The binder covered a largely helical surface on the HSF-type DNA-binding domain-containing protein from Arabidopsis, where aliphatic and aromatic side chains lay beside a proline-containing loop and a few charged residues. All structures and outcomes here were computed, and none was tested experimentally.

Target sequence: MDPSSSIARKALDLLKKTYEVVDHPSTNSIISWGHDNKSFIIWDLEGFEKFLLPNILSPGNLGVYASYLKLYGFLKVESEQKWEFADDDFVRGHPELLEKITDRYKIYCQAFCAREGLII

Starting minibinder, 65 residues: MSKLEKAIKRMEEAVSPVMANGESPAVILLVLRNVKDDALEAVGDKDKAEVIRVYESLKRIIKSQ

Predicted structure:
Amino acid sequence: MDPSSSIARKALDLLKKTYEVVDHPSTNSIISWGHDNKSFIIWDLEGFEKFLLPNILSPGNLGVYASYLKLYGFLKVESEQKWEFADDDFVRGHPELLEKITDRYKIYCQAFCAREGLII
Amino acid sequence: MSKLEKAIKRMEEAVSPVMANGESPAVILLVLRNVKDDALEAVGDKDKAEVIRVYESLKRIIKSQ
């Protein structure tokens, strides 16, 4: 498998799992859609990290998760109690748009490697 | 634990084999850069040089792989 395709596929897996927990009504007290349907809100950071994150990113922690979302192009709004992440292609009802995020991320990683003299 | 000690630990954890598990060195470097930026925001001005020194050391280790 092409290394750039592996990077995009891992990112897509993370984003699909994120989408699933955001969209599932049973997890709304921990994580849910934002009011514009183009963001999600983590209401309970400790609960998310302990109970939901291990299925999304393992091994991992909340800081690493946030770093991945930032690399994917999400904008982060935070307070001491909650985090919100927004992207124009992370849209309620449109999980097919997640591939636009990972395509953009793949291009970003390729450009980074070219600038730094790295092999992806 | 001081703010500096926490910042250094977080940078080291970001590149540990457990956290990096099968990840591309390029992605590890990008994650490390983000953690370094957070660390610079968290520590006092007198400690920023040490944060940068540790970052550069970890960066060299990753690039040598």

At the start, binder helix 1 rested on the target loop from Pro59 to Asn61. Binder helix 2 laid Ala26, Val27, Leu29, Leu30 and Val31 across a patch that included target Ile7, Tyr68, Leu71, Tyr108 and Phe112. Binder Glu23, in the connecting loop, and Lys63, in helix 3, formed salt bridges. This sequence was the first working design, the name given below to the best one so far.

The modeled complex suggested that Met19 to Arg, Gly22 to Asp and Leu29 to Glu left binding about level with the working design. Position 19 gave up its packing on target Gly60 and Asn61, Asp22 only grazed target Lys10, and Glu29 lost target Phe112. Both salt bridges also went. New contacts, including binder Arg33 against Phe112, may have compensated. The replacements were not kept.

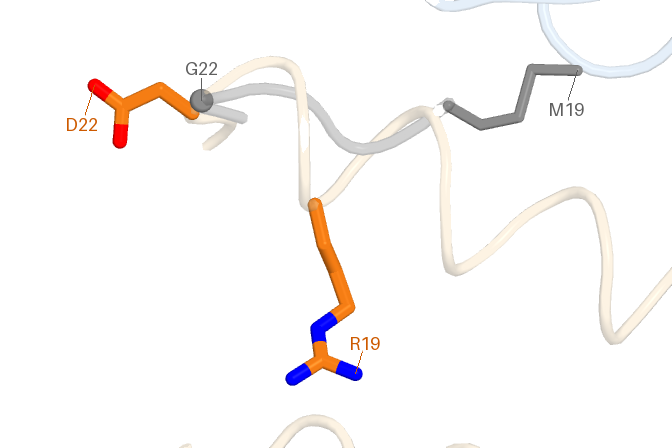
Met19 to Arg and Gly22 to Asp, with the old binder overlaid on the new pose, old side chains gray, new ones orange, and no target residue (blue in these close-ups) near enough to draw. These views use one predicted model apiece and draw its polar contacts as dashes; the text counts only contacts that most of the models share.

Design 2 set Asn34 to Ala and Asp38 to Glu, both in helix 2, against the working design, and the predicted advantage went to the working design. Alanine could not supply the hydrogen bond to target Ser67. The longer Glu38 reached target Lys70, but the original salt bridges disappeared, so the new charge pair apparently did not cover the losses.

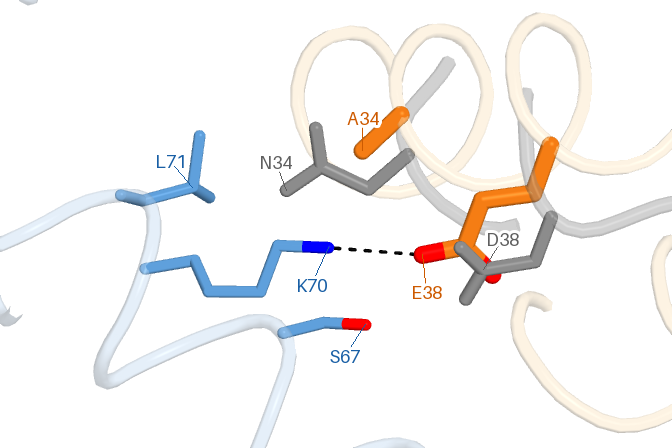
Asn34 to Ala and Asp38 to Glu, with target Ser67, Lys70 and Leu71.

Design 3, with Glu23 to Asn, Leu30 to Gly and Lys63 to Glu, was a large predicted regression. No reliable bound arrangement emerged. Glycine removed the side chain that had sat against target Leu71, Tyr108 and Phe112, and it also tends to weaken helices. The other replacements removed the charges that had paired with target Lys10 and Glu116, so blame could not be assigned to one.

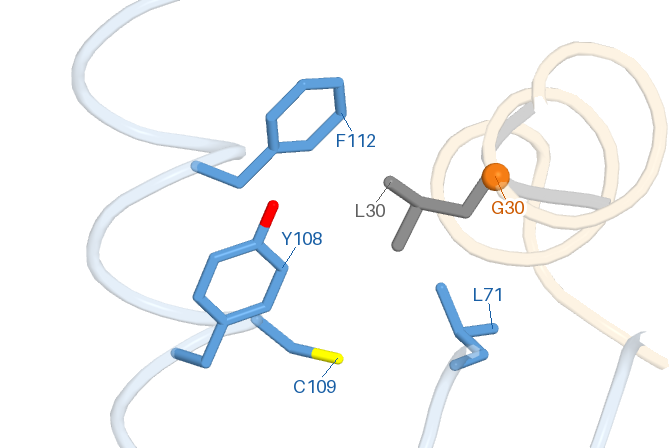
Leu30 to Gly, with target Leu71, Tyr108, Cys109 and Phe112.

Glu23 to Asp and Val27 to Lys were assessed next, and the binder was predicted to underperform the working design badly. The model could not place it with confidence. Aspartate kept the charge on a shorter arm, while lysine brought a long, charged chain to where valine had touched target Ile7 and Tyr68. Burying that charge seemed the likelier problem, though it was not tried alone.

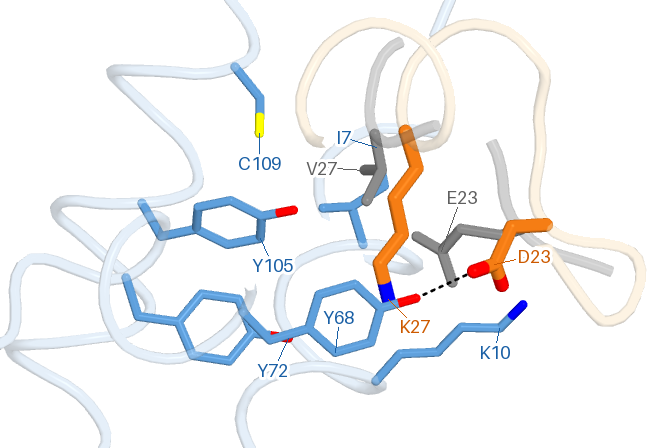
Val27 to Lys and Glu23 to Asp, with target Ile7, Lys10, Tyr68, Tyr72, Tyr105 and Cys109.

The model suggested that Leu29 to Val, in helix 2, made no real difference to binding. The shorter side chain still met target Phe112 but no longer reached Leu118. Together with the earlier glutamate, this pointed to a forgiving position. Leucine stayed.

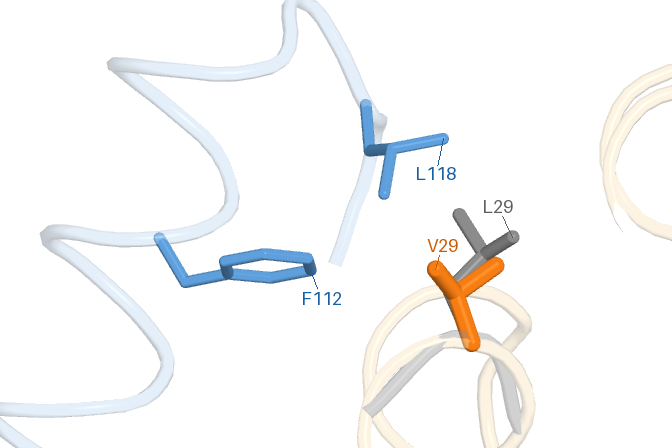
Leu29 to Val, with target Phe112 and Leu118.

For Gly22 to Pro, Val27 to Ala and Arg33 to Asp, the computed comparison went heavily in favor of the working design. The binder found no dependable placement. Proline restricted the loop backbone, alanine offered less surface to target Ile7 and Tyr68, and aspartate lacked the arginine donor that had bonded to target Tyr108. Any of these could have contributed.

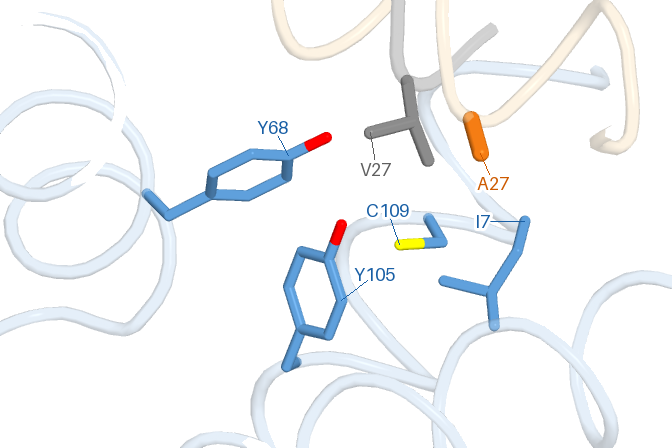
Val27 to Ala, with target Ile7, Tyr68, Tyr105 and Cys109.

Design 7, with Asn21 to Leu and Ala39 to Gly, was a predicted improvement on the working design. At the end of helix 1, asparagine had leaned only on target Pro59. Leucine nestled among target Leu57, Pro59 and Tyr68, and its backbone hydrogen-bonded to target Lys10, while binder Glu23 traded its salt bridge for packing on Tyr68. Position 39 had no lasting target contact either way, so filling this nonpolar nook was the more plausible cause. Both replacements were carried forward.

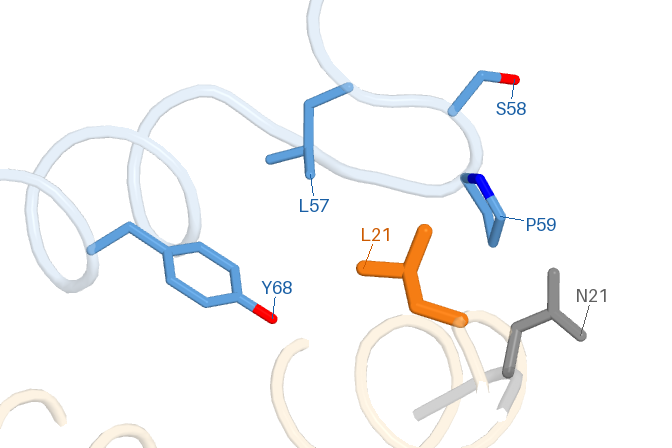
Asn21 to Leu, with target Leu57, Ser58, Pro59 and Tyr68.

With Leu21 to Met and Lys63 to Arg, the binder was predicted to underperform the new working design. Methionine held none of leucine's contacts. Arg63 gained a salt bridge and a hydrogen bond with target Glu116, which apparently did not make up for the emptied nook. A branched side chain may have fitted there better than a flexible one.

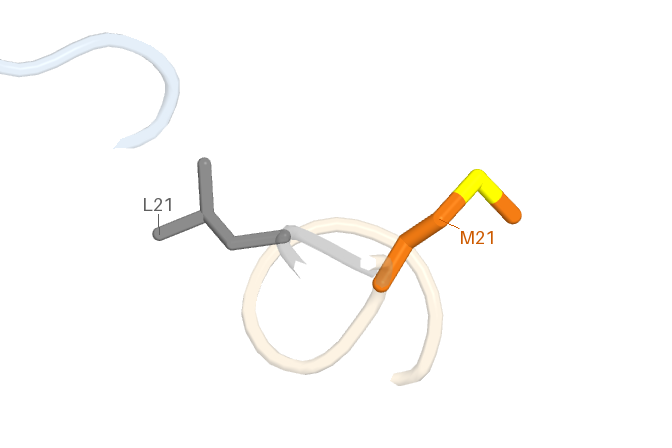
Leu21 to Met, with the old binder overlaid on the new pose and no target residue near enough to draw.

The modeled complex indicated that Ala14 to Ile, in helix 1, left binding essentially unchanged. Isoleucine rested on target Val64, which alanine had only brushed. Contacts elsewhere came and went, with binder Val27 losing target Tyr68, so the added packing may simply have been offset. Alanine stayed.

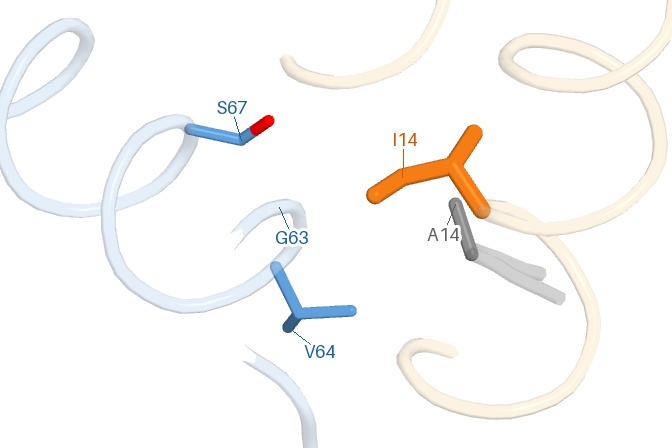
Ala14 to Ile, with target Gly63, Val64 and Ser67.

Design 10 compared Val18 to Glu, Ser24 to Thr and Val27 to Ile with the working design, which kept a wide predicted advantage. No trustworthy complex formed. Glutamate put a charge where valine had met target Val64, and the other replacements added bulk near target Ile7. Every design that altered Val27 had now fared very poorly, hinting at a close fit, but each had carried other changes.

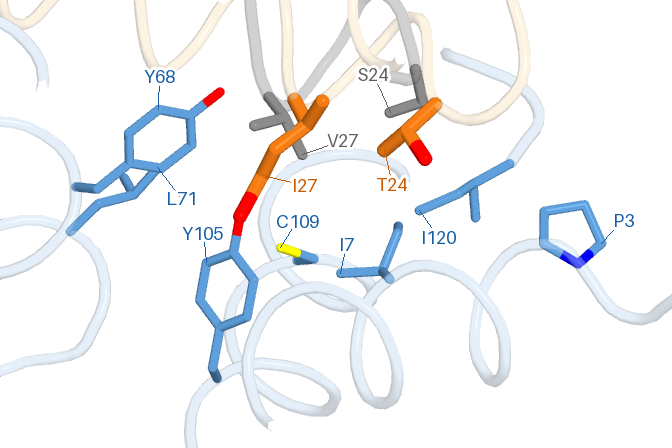
Val27 to Ile and Ser24 to Thr, with target Pro3, Ile7, Tyr68, Leu71, Tyr105, Cys109 and Ile120.

Design 11, Ala26 to Trp alone, was a severe predicted regression. Alanine, early in helix 2, had lain against target Phe112, and with tryptophan the binder had no convincing position. There was probably no room for so large a ring system.

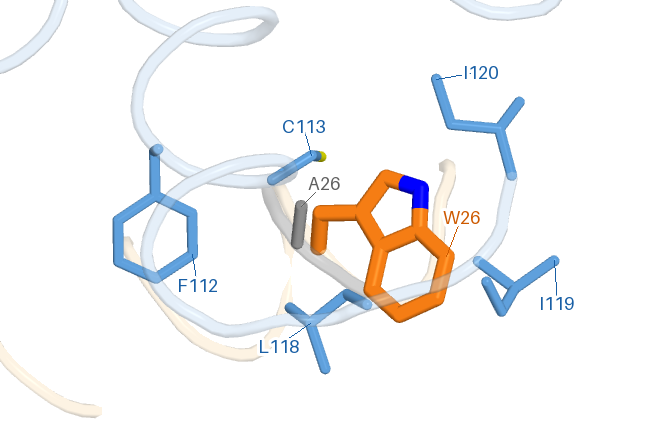
Ala26 to Trp, with target Phe112, Cys113, Leu118, Ile119 and Ile120.

When Asn34 to Asp was assessed, the binder was predicted to outperform the working design. Aspartate lost the hydrogen bond to the backbone of target Ser67 but kept the other bond to that residue, and turned simple packing on target Lys70 into a salt bridge. Binder Asp38 paired with Lys70 too. An acid of asparagine's size seemed well suited to a hydroxyl and a positive charge side by side, and it joined the working design.

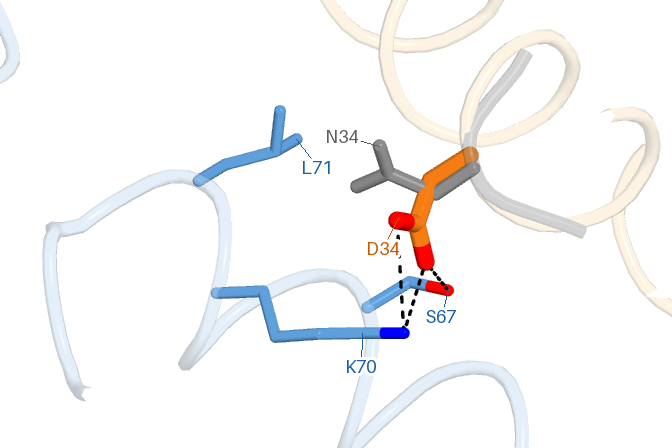
Asn34 to Asp, with target Ser67, Lys70 and Leu71.

The model suggested that Glu12 to Arg in helix 1 and Glu41 to Lys in helix 2 tightened binding. Neither position had a lasting target contact before or after. Binder Ala20 regained target Pro59 and Ser24 lost target Ile7, which did not explain the gain. Both charge reversals were carried forward.

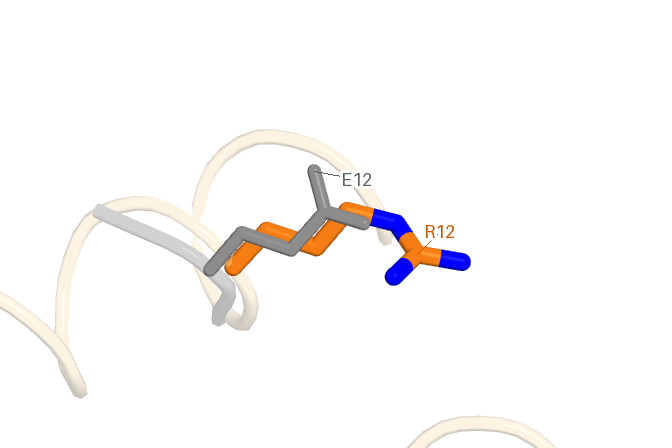
Glu12 to Arg, with no target residue near enough to draw.

For Leu30 to Phe, the predicted advantage lay strongly with the working design. Leucine had fitted among target Leu71, Tyr108 and Phe112, whereas phenylalanine gave no credible bound structure. Both are hydrophobic, so the site probably selected for size and shape, and the rigid ring did not fit.

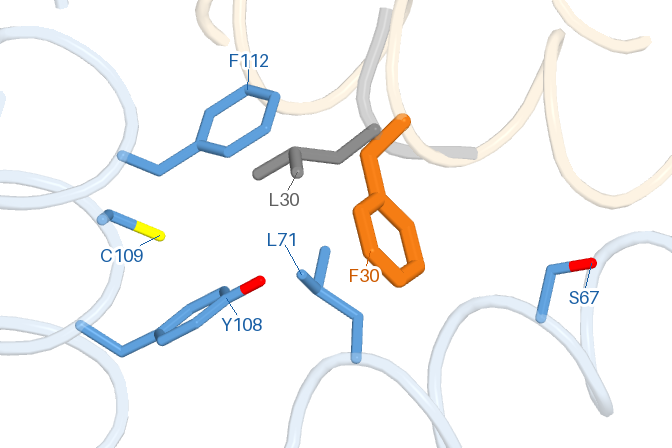
Leu30 to Phe, with target Ser67, Leu71, Tyr108, Cys109 and Phe112.

Design 15, with Pro17 to Ile, Asp34 to Asn and Val35 to Phe, was a computed improvement. In helix 1, Ile17 extended proline's contact with target Pro59 to Gly60 and Val64. From helix 2, Phe35 covered target Gly63 and Val64, where valine had only skimmed Ser67. Asn34 gave up the salt bridge and recovered its bond to the Ser67 backbone. Since aspartate had helped earlier, the broader nonpolar cover was the likelier benefit, though no replacement was isolated. All three entered the working design.

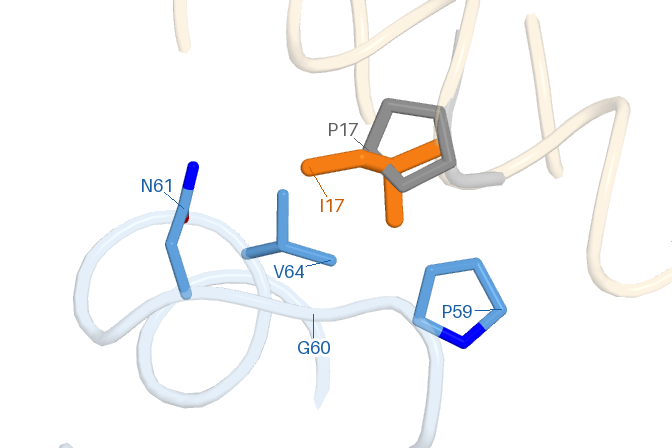
Pro17 to Ile, with target Pro59, Gly60, Asn61 and Val64.

With Glu13 to Leu and Ala14 to Leu in helix 1, the binder was expected to underperform the working design. Leu13 lost glutamate's faint contact with target Asn61. Leu14 reached target Val64, but binder Ile17 slipped off target Gly60. As with isoleucine earlier, touching Val64 from position 14 brought no evident benefit.

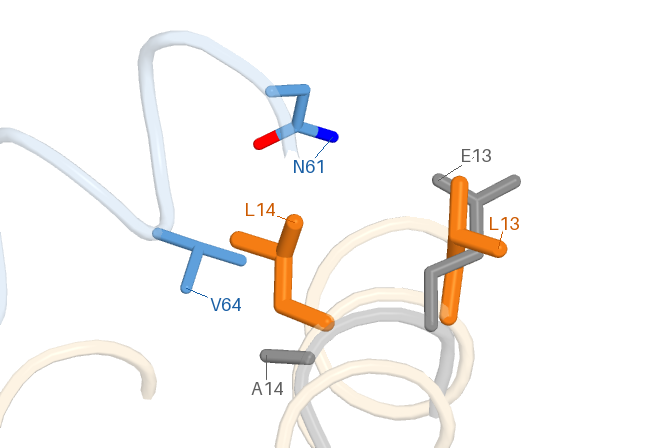
Ala14 to Leu and Glu13 to Leu, with target Asn61 and Val64.

The modeled complex suggested that Val31 to Ala, Arg33 to Gln and Lys59 to Glu left binding much the same. Position 31 remained marginal, and Gln33 exchanged the hydrogen bond to target Tyr108 for packing on Phe112. Glu59, in helix 3, brought a like charge near target Glu116. These positions appeared tolerant, but the replacements were not kept.

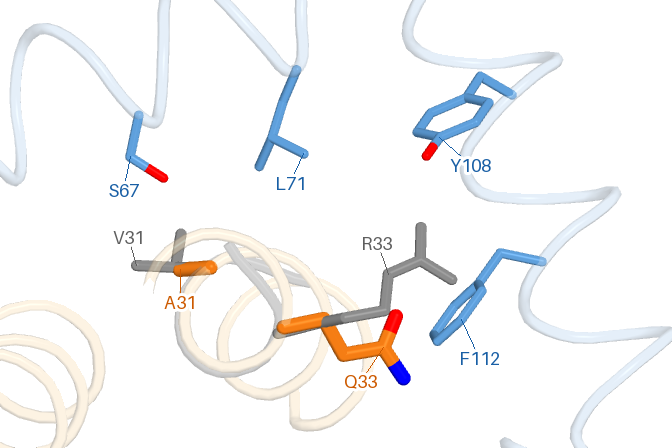
Arg33 to Gln and Val31 to Ala, with target Ser67, Leu71, Tyr108 and Phe112.

Val18 to Asn, in helix 1, against the working design was a predicted tie. Valine by now only grazed target Val64 and Tyr68, and asparagine hydrogen-bonded to the tyrosine. Binder Glu23 lost its own bond to Tyr68, and Asn34 its bond to the target Ser67 backbone, so the changes may have canceled. Valine stayed.

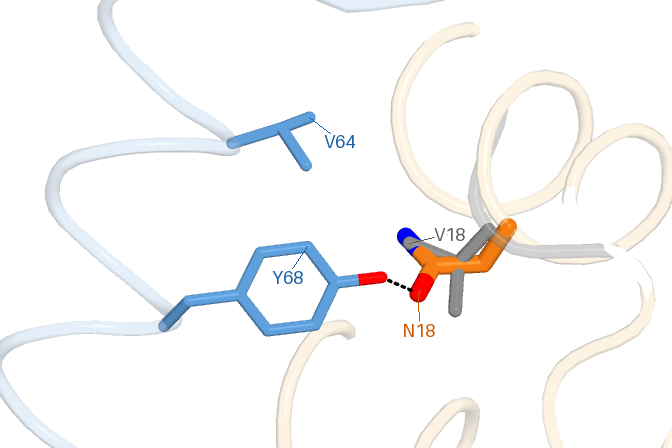
Val18 to Asn, with target Val64 and Tyr68.

Design 19, with Glu23 to Arg and Ser24 to Gln in the loop, showed no clear predicted change from the working design. Arg23 still hydrogen-bonded to target Tyr68 but placed its charge beside target Lys10, which lost its bond to the binder Leu21 backbone. Gln24 reached target Ile7 and the backbone of target Pro3, perhaps balancing that cost. Neither replacement was kept.

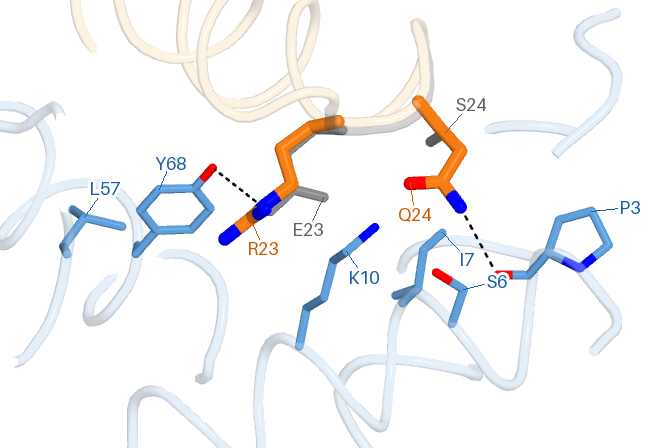
Glu23 to Arg and Ser24 to Gln, with target Pro3, Ser6, Ile7, Lys10, Leu57 and Tyr68.

Design 15 was the best overall, predicted to bind far better than the start and with a confidently modeled interface. It retained Arg12, Ile17, Leu21, Phe35, Gly39 and Lys41, with position 34 back at asparagine.

Final sequence: MSKLEKAIKRMREAVSIVMALGESPAVILLVLRNFKDDGLKAVGDKDKAEVIRVYESLKRIIKSQ

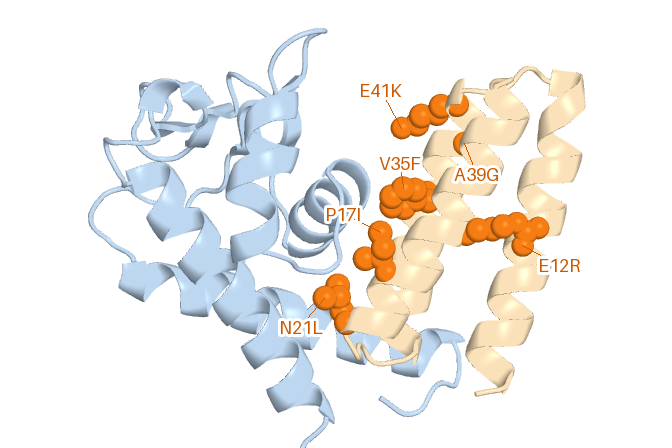
The whole final complex, with the target pale blue, the binder pale orange and the side chains that differ from the start as orange spheres.

The predictions favored a closely fitted nonpolar core on binder helix 2: a small alanine at 26 against target Phe112, valine at 27 against target Ile7, and leucine at 30 among target Leu71, Tyr108 and Phe112. Large aromatics at 26 or 30 were the clearest things to avoid, and changing Val27 looked risky on less direct evidence.

Around that core, the favored designs had leucine at 21 in the nook of target Leu57, Pro59 and Tyr68, with isoleucine at 17 and phenylalanine at 35 covering the stretch from target Pro59 to Val64. Position 34 did best with a short polar side chain, aspartate or asparagine, bonding to target Ser67. Binder positions 18, 23, 29, 31 and 33 accepted some variation, while extra bulk at 14 and a salt bridge from 63 brought no predicted gain in the designs that added them.